# Edits to a nanobody modelled against Lectin-D2

The target is Lectin-D2 from Phytolacca americana.

Target sequence: APECGERASGKRCPNGKCCSQWGYCGTTDNYCGQGCQSQCDYWRCGRDFGGRLCEEDMCCSKYGWCGYSDDHCEDGCQSQCD

Starting nanobody (VHH), numbered sequentially along the chain: QVQLQESGGGLVQPGGSLRLSCAASGSTFRFHLMGWYRQTPGNQRELVATIRYRGRTNYADSLKGRFTISRENAENTVYLQMNSLKPEDTAIYYCKYILVESPRGRYDYWGQGTQVTVSS

A model of the two together, with the target as the first chain:
């Protein structure tokens, strides 16, 4: 049975995860990309995204992407930095 | 593929201490998070502590400084020092490894778990 979205009475995924077009929770392109119903900005963060903090203590890069690389966590990092 | 081997669990008296270890094999990437979660029967796994390759830590609020996570990067191993143990800390403790290689490319790996039992 669907976990989220229209087929689950508008329920949102736990931990900020994306709700796919089919009503299932995840974080890959199948969930967060085309057809995503809710929380589709799971991988986005920072000033251009309402100050959103990344899940799982990921760093927010200067370009508003979540991750753990030096490009995310060092020069220009917006939040949860090294 | 990353594999995780936990050790260090066991039976301990209230107020005692244990040190858990988790060794990761099959990965040399430094773009990852490692951590500890715990689970009691009938409940979801809950966060205990995480540590990034470069040492940044995060802890569950309820632990109040009783637990300390640390790591040894040369051995790709993380440790959880658990002090002042209480019966409520009884659980299976799981090591977790999260690798994010690119935007929207996340991989989660779990260990088999190690039992910690604090006698009542």
């Amino acid at each position: 049975a669907p976990e989220c979205g229209e087929r689950a009475s508008g329920k949102r995924c736990p931990n900020g995860k994306c709700c796919s077009q089919w009503g299932y929770c995840g974080t890959t392109d199948n969930y967060c990309g085309q057809g995503c119903q809710s929380q589709c900005d799971y991988w986005r963060c920072g000033r251009d995204f309402g100050g959103r903090l990344c899940e799982e203590d990921m760093c927010c890069s200067k370009y508003g992407w979540c991750g753990y690389s030096d490009d995310h966590c060092e020069d220009g990092c917006q939040s949860q930095c090294d | 593929q990353v594999q995780l081997q936990e050790s260090g669990g066991g039976l301990v008296q209230p107020g005692g201490s244990l040190r858990l270890s988790c060794a990761a094999s099959g990965s040399t990437f430094r773009f990852h998070l490692m951590g500890w979660y715990r689970q009691t029967p009938g409940n979801q796994r809950e966060l205990v502590a995480t540590i990034r390759y470069r040492g940044r830590t995060n802890y569950a609020d309820s632990l109040k400084g009783r637990f300390t996570i640390s790591r040894e990067n040369a051995e790709n191993t993380v440790y959880l020092q658990m002090n002042s143990l209480k019966p409520e800390d009884t659980a299976i403790y799981y090591c977790k490894y999260i690798l994010v290689e690119s935007p929207r490319g996340r991989y989660d790996y779990w260990g088999q778990g190690t039992q910690v039992t604090v006698s009542s």

All structures and binding outcomes described here are computational predictions, and none has been measured.

## 1. R52W

Binder R52, in CDR2, lies against target Y68, hydrogen-bonds to the target Q80 backbone and forms a salt bridge with target D82. R52W is predicted to be strongly unfavorable for binding.

The variant yields no reliable model of the complex. Tryptophan cannot replace the charge pairing, and its rigid ring may fit poorly where arginine reaches the target backbone. The starting design remains the parent.

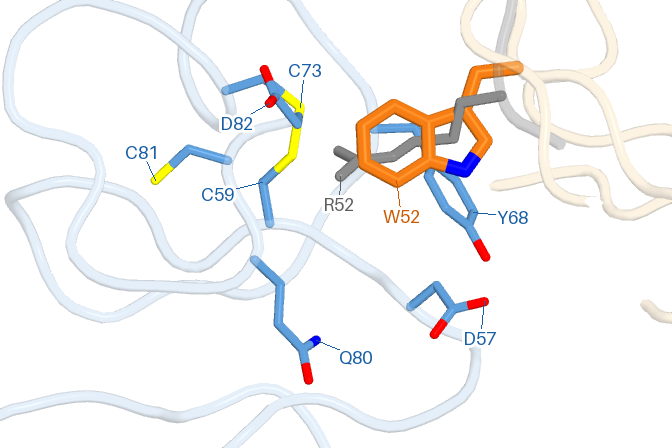
R52W near target Y68, Q80 and D82, with the old side chain gray, the new one orange and target residues blue. Throughout, dashed lines are the polar contacts of just the one model drawn; the text follows the consensus of the predictions, so the two can differ.

## 2. I98V and R106L

In CDR3, binder I98 contacts target E56 and Y68. Binder R106 hydrogen-bonds to target Y42, rests against W43 and pairs with E56. Predicted affinity class for I98V with R106L: improved.

V98 retains only Y68. L106 contacts target T27, W43, E56 and M58, and its backbone hydrogen-bonds to T27. Framework Y37 of the binder loses its hydrogen bond to target E56. Nonpolar packing beside tryptophan and methionine may outweigh the lost polar interactions, although neither edit is isolated. This variant becomes the parent.

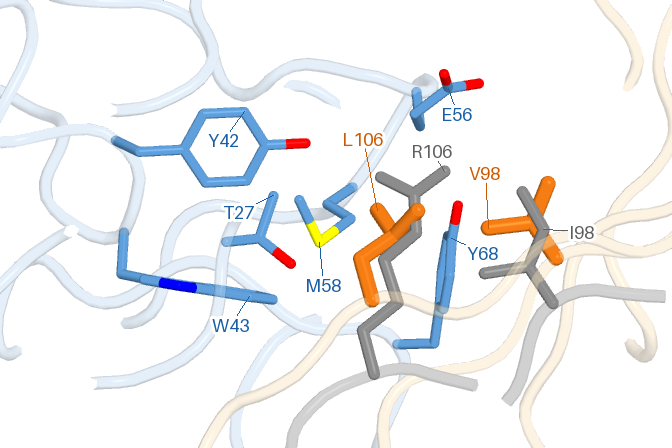
R106L and I98V with target T27, W43, E56, M58 and Y68.

## 3. R104P

Binder R104, in CDR3, leans on target W43. Should the binder carry R104P, its affinity for the target is expected to rise.

P104 keeps the W43 contact, and binder L33 gains one with target E56. Proline rings pack well against aromatic side chains, and a second proline after binder P103 may stiffen the loop in a suitable shape. R104P is carried forward.

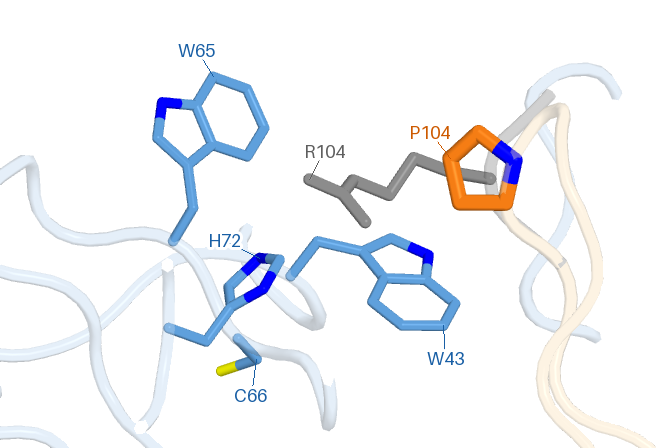
R104P with target W43, W65 and H72.

## 4. T50E and V100L

Binder T50, in CDR2, has no persistent target contact, while V100, in CDR3, sits against target W43 and Y68. The pair T50E and V100L is predicted to be highly unfavorable for binding.

No dependable binding pose emerges. Glutamate may be repelled by this acidic target surface, or leucine may crowd the aromatic residues, but the effects cannot be separated. The parent is retained.

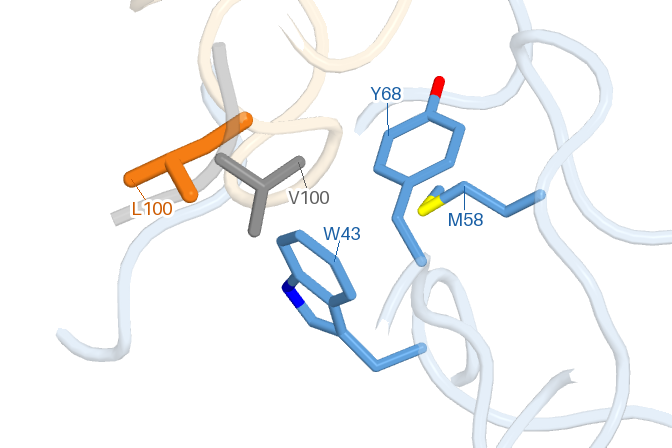
V100L laid onto the parent's pose, with target W43, M58 and Y68.

## 5. G105I and D108E

In CDR3, binder G105 grazes target T27, T28 and W43, and binder D108 lies near the like charge of target E56. Predicted affinity class for G105I with D108E: essentially unaltered.

I105 contacts target T28, and E108 forms a salt bridge with target K17 while remaining near E56. Binder L106 loses its backbone hydrogen bond to target T27 and its E56 contact. Gains and losses may cancel, and neither edit is kept from this variant.

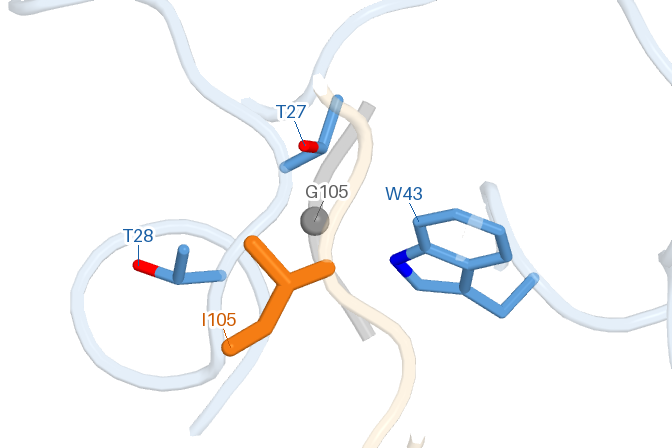
G105I with target T27, T28 and W43.

## 6. G105L and Y107F

Binder G105 skims target T27, T28 and W43, and binder Y107, also in CDR3, lightly touches T28. Should the binder carry G105L and Y107F, its affinity for the target is expected to fall.

L105 only brushes target W43, and F107 makes no lasting contact. Binder L106 loses its interactions with target T27 and E56. The loop appears to loosen without compensating contacts, though either edit could be responsible. The parent stands.

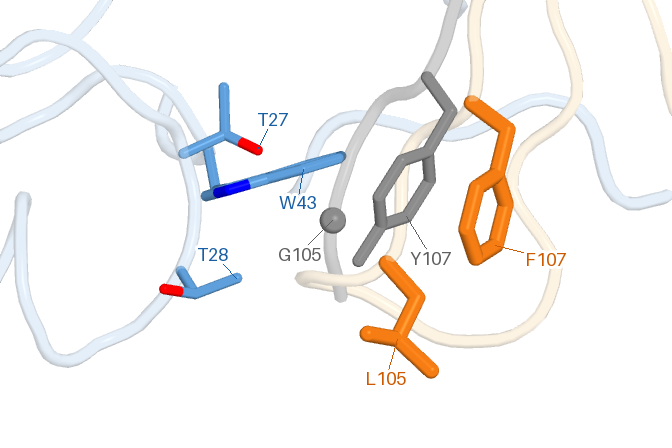
G105L and Y107F with target T27, T28 and W43.

## 7. R54N and G105Y

Binder R54, in CDR2, forms salt bridges with target D70 and E74, while binder G105 has only marginal contact with target T27, T28 and W43. R54N with G105Y is predicted to be strongly unfavorable for binding.

N54 hydrogen-bonds to target D82, and Y105 rests against T28. Binder R52 loses target Y68 and a hydrogen bond to the C81 backbone. Binder L106 gains target Y42 but loses its hydrogen bond to T27. Removing a positive charge from an acidic patch is a plausible cause, though tyrosine may contribute. Both edits are dropped.

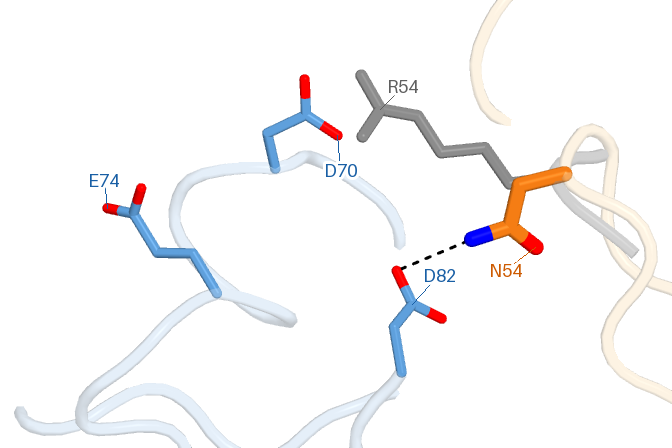
R54N with target D70, E74 and D82.

## 8. Y53R and D108E

Binder Y53, in CDR2, makes no consistent target contact, and binder D108 sits close to the negative charge of target E56. Predicted affinity class for Y53R with D108E: improved.

R53 also lacks a stable contact, whereas E108 pairs with target K17 and stays near E56. The longer glutamate probably reaches the lysine more easily, and arginine may add longer-range attraction to the acidic surface. D108E gave no net predicted gain alongside G105I, so the salt bridge alone cannot be credited. Both edits enter the new parent.

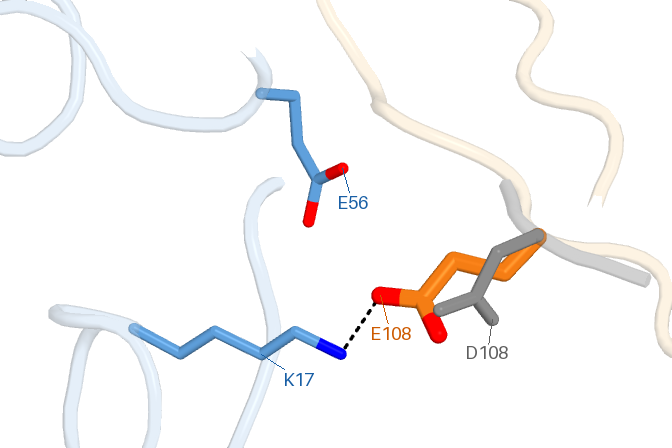
D108E with target K17 and E56.

## 9. N58Y and E108W

Binder N58, in CDR2, brushes target D57, and binder E108 pairs with target K17 near E56. Should the binder carry N58Y and E108W, its affinity for the target is expected to fall sharply.

Y58 has no regular contact. W108 lies against target K17 and E56 and hydrogen-bonds to the latter. These contacts may not repay the lost salt bridge, although the tyrosine could also be costly. The parent is unchanged.

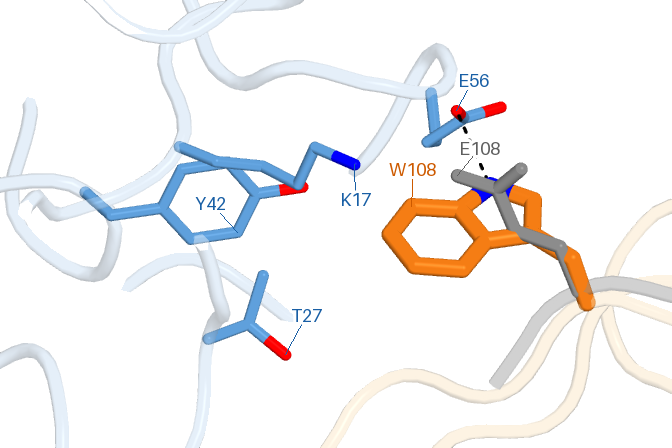
E108W with target K17, T27, Y42 and E56.

## 10. R54Q and G105L

Binder R54 pairs with target D70 and E74, and binder G105 just reaches target T27, T28 and W43. R54Q with G105L is predicted to be unfavorable for binding.

Q54 contacts target D82, and L105 grazes T28. Binder P104 gains target T28, and L106 exchanges target T27 for Y42. Binder R56 loses its hydrogen bond to the target C81 backbone. Glutamine, like asparagine, cannot sustain the salt bridges, but G105L also appeared in an earlier predicted decline and may share the cost. Neither edit is retained.

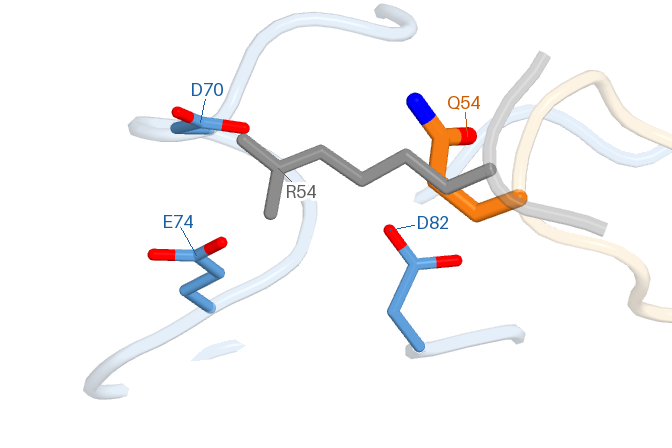
R54Q with target D70, E74 and D82.

## 11. H32Q and G105I

Binder H32, in CDR1, rests against target Y68, while binder G105 lightly touches target T27, T28 and W43. Predicted affinity class for H32Q with G105I: about unaltered.

Q32 preserves the Y68 contact, suggesting that a ring is not essential here, and I105 meets target T28. Binder R53, R54 and V98 gain interactions with target D70, D82 and Y68, respectively. Binder R56 loses its hydrogen bond to target C81, and L106 releases target T27. These shifts appear to balance, and the parent stays.

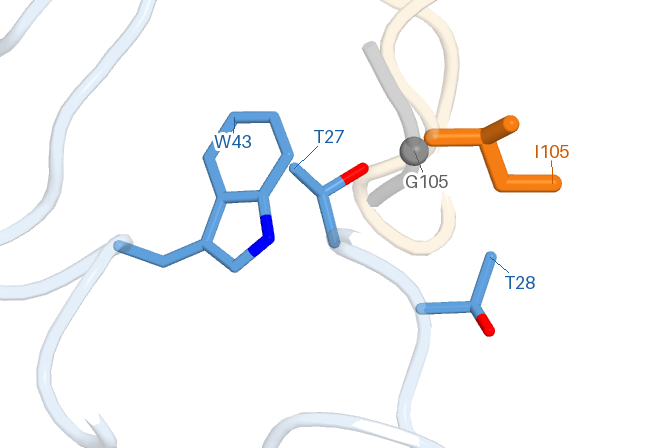
G105I with target T27, T28 and W43.

## 12. R56H and L106S

Binder R56, in CDR2, pairs with target D57, contacts Q80 and hydrogen-bonds to the C81 backbone. Binder L106 contacts target T27, W43 and E56, with a backbone hydrogen bond to T27. Should the binder carry R56H and L106S, its affinity for the target is expected to drop steeply.

H56 only skims target D57, C81 and D82. S106 keeps T27 and W43 but trades E56 for Y42. Binder R52 and R53 gain salt bridges to target D57 and D70, respectively, apparently without compensating. Histidine lacks arginine's reach and dependable charge, and serine offers little nonpolar surface, so either may be costly. The variant is discarded.

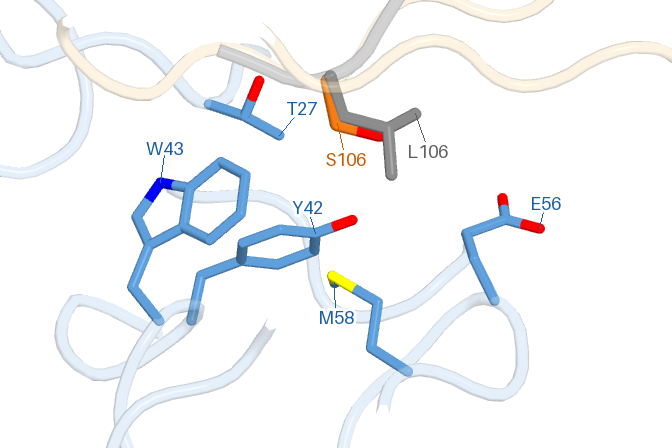
L106S with target T27, Y42, W43, E56 and M58.

## 13. R54F and V100L

Binder R54 forms salt bridges with target D70 and E74, and binder V100 contacts target W43 and Y68. R54F with V100L is predicted to be markedly unfavorable for binding.

F54 has no sustained contact, while L100 retains both aromatic partners. Binder R52 gains a salt bridge to target D57, and L33 loses target Y68. The missing charge at binder position 54 again offers an explanation, but both variants containing V100L fare badly, so crowding by leucine remains possible. The parent is kept.

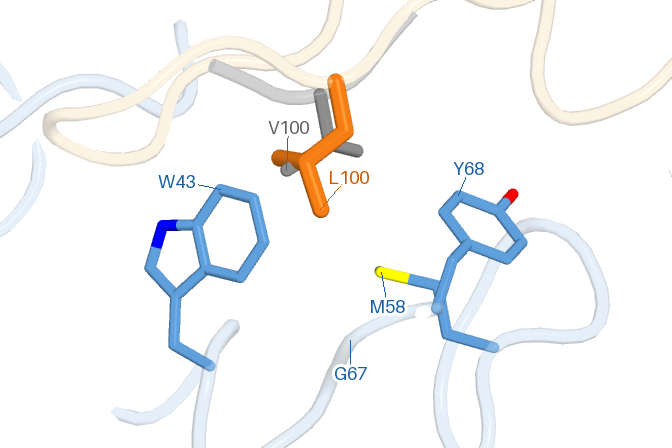
V100L with target W43, M58, G67 and Y68.

## 14. K96H and L106Y

Binder K96, at the base of CDR3, pairs with target E56. Binder L106 lies against target T27, W43 and E56 and hydrogen-bonds to T27 through its backbone. Predicted affinity class for K96H with L106Y: severely compromised.

H96 scarcely reaches target E56. Y106 keeps leucine's packing partners and hydrogen-bonds to E56 instead of T27. Binder R52 gains a salt bridge to target D57, and L33 loses target Y68. Without lysine, target E56 may be left poorly neutralized beside binder E108, though tyrosine's bulk could also matter. Neither edit is carried forward.

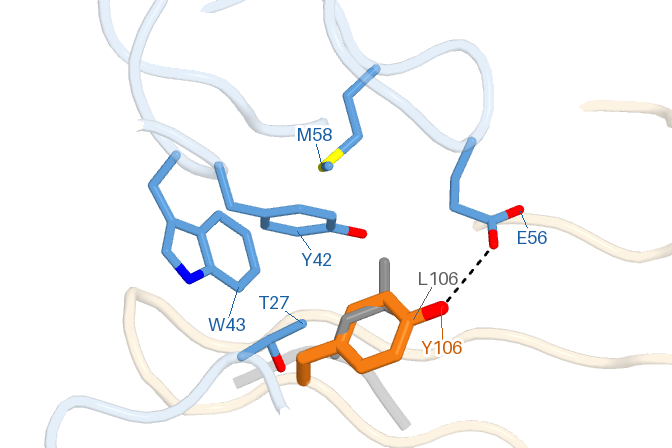
L106Y with target T27, Y42, W43, E56 and M58.

## 15. L33M and R56P

Binder L33, in CDR1, contacts target E56 and Y68, while binder R56 engages target D57, Q80 and the C81 backbone. Should the binder carry L33M and R56P, its affinity for the target is expected to fall greatly.

The complex cannot be modelled with confidence. Proline removes arginine's charge and hydrogen-bond donors and may distort CDR2, while methionine's contribution is unresolved. The parent remains in place.

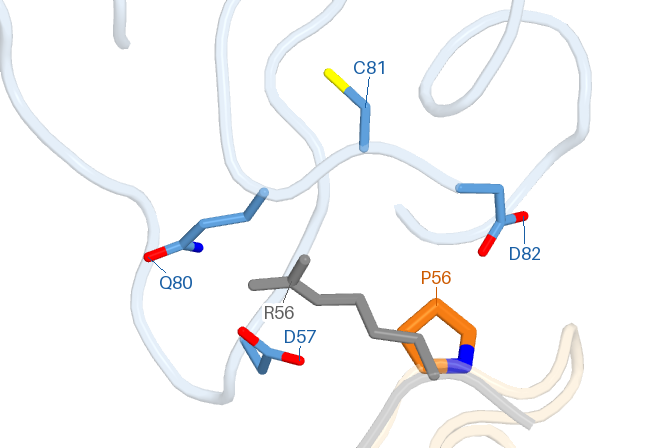
R56P laid onto the parent's pose, with target D57, Q80, C81 and D82.

## 16. G105I

Binder G105 makes glancing contact with target T27, T28 and W43. G105I alone is predicted to be roughly neutral for binding.

I105 only grazes target W43. Binder L106 loses target E56 and its hydrogen bond to T27, and binder R56 loses its hydrogen bond to target C81. The contacts do not explain why these losses are tolerated. Every replacement of G105 removes the T27 hydrogen bond, which therefore seems sensitive to loop shape but not indispensable. The parent is retained.

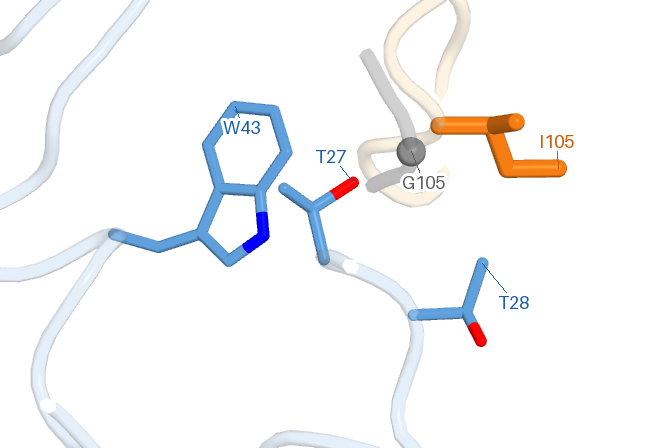
G105I with target T27, T28 and W43.

## Final design and target preferences

The best design is variant 8, which carries Y53R, I98V, R104P, R106L and D108E. It has a confidently modelled interface and is predicted to bind far better than the starting nanobody.

Final sequence: QVQLQESGGGLVQPGGSLRLSCAASGSTFRFHLMGWYRQTPGNQRELVATIRRRGRTNYADSLKGRFTISRENAENTVYLQMNSLKPEDTAIYYCKYVLVESPPGLYEYWGQGTQVTVSS

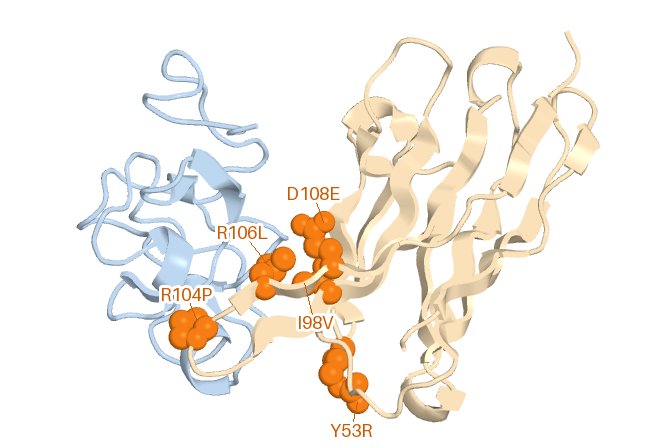
The final complex, with the target pale blue, the binder pale orange and side chains that differ from the start as orange spheres.

The predictions favor long, positively charged side chains facing the target's acidic residues. Binder R52 pairs with target D82, R54 with D70 and E74, R56 with D57, and K96 with E56. Binder R52 and R56 also hydrogen-bond to the target backbone around C81. Every variant replacing one of these basic residues fares worse, although only R52W is tested alone.

Around target W43 and Y68, the predictions favor compact nonpolar side chains, supplied by binder L33, V100, P104 and L106. Binder E108 offers a suitable acidic partner for target K17. Binder position 105 tolerates isoleucine without benefit, and position 32 appears to accept glutamine.

The predictions argue against removing the CDR2 arginines or K96. More tentatively, because these edits occur only in pairs, they also disfavor glutamate at binder position 50, leucine at 100, leucine or tyrosine at 105, serine or tyrosine at 106, and tryptophan at 108.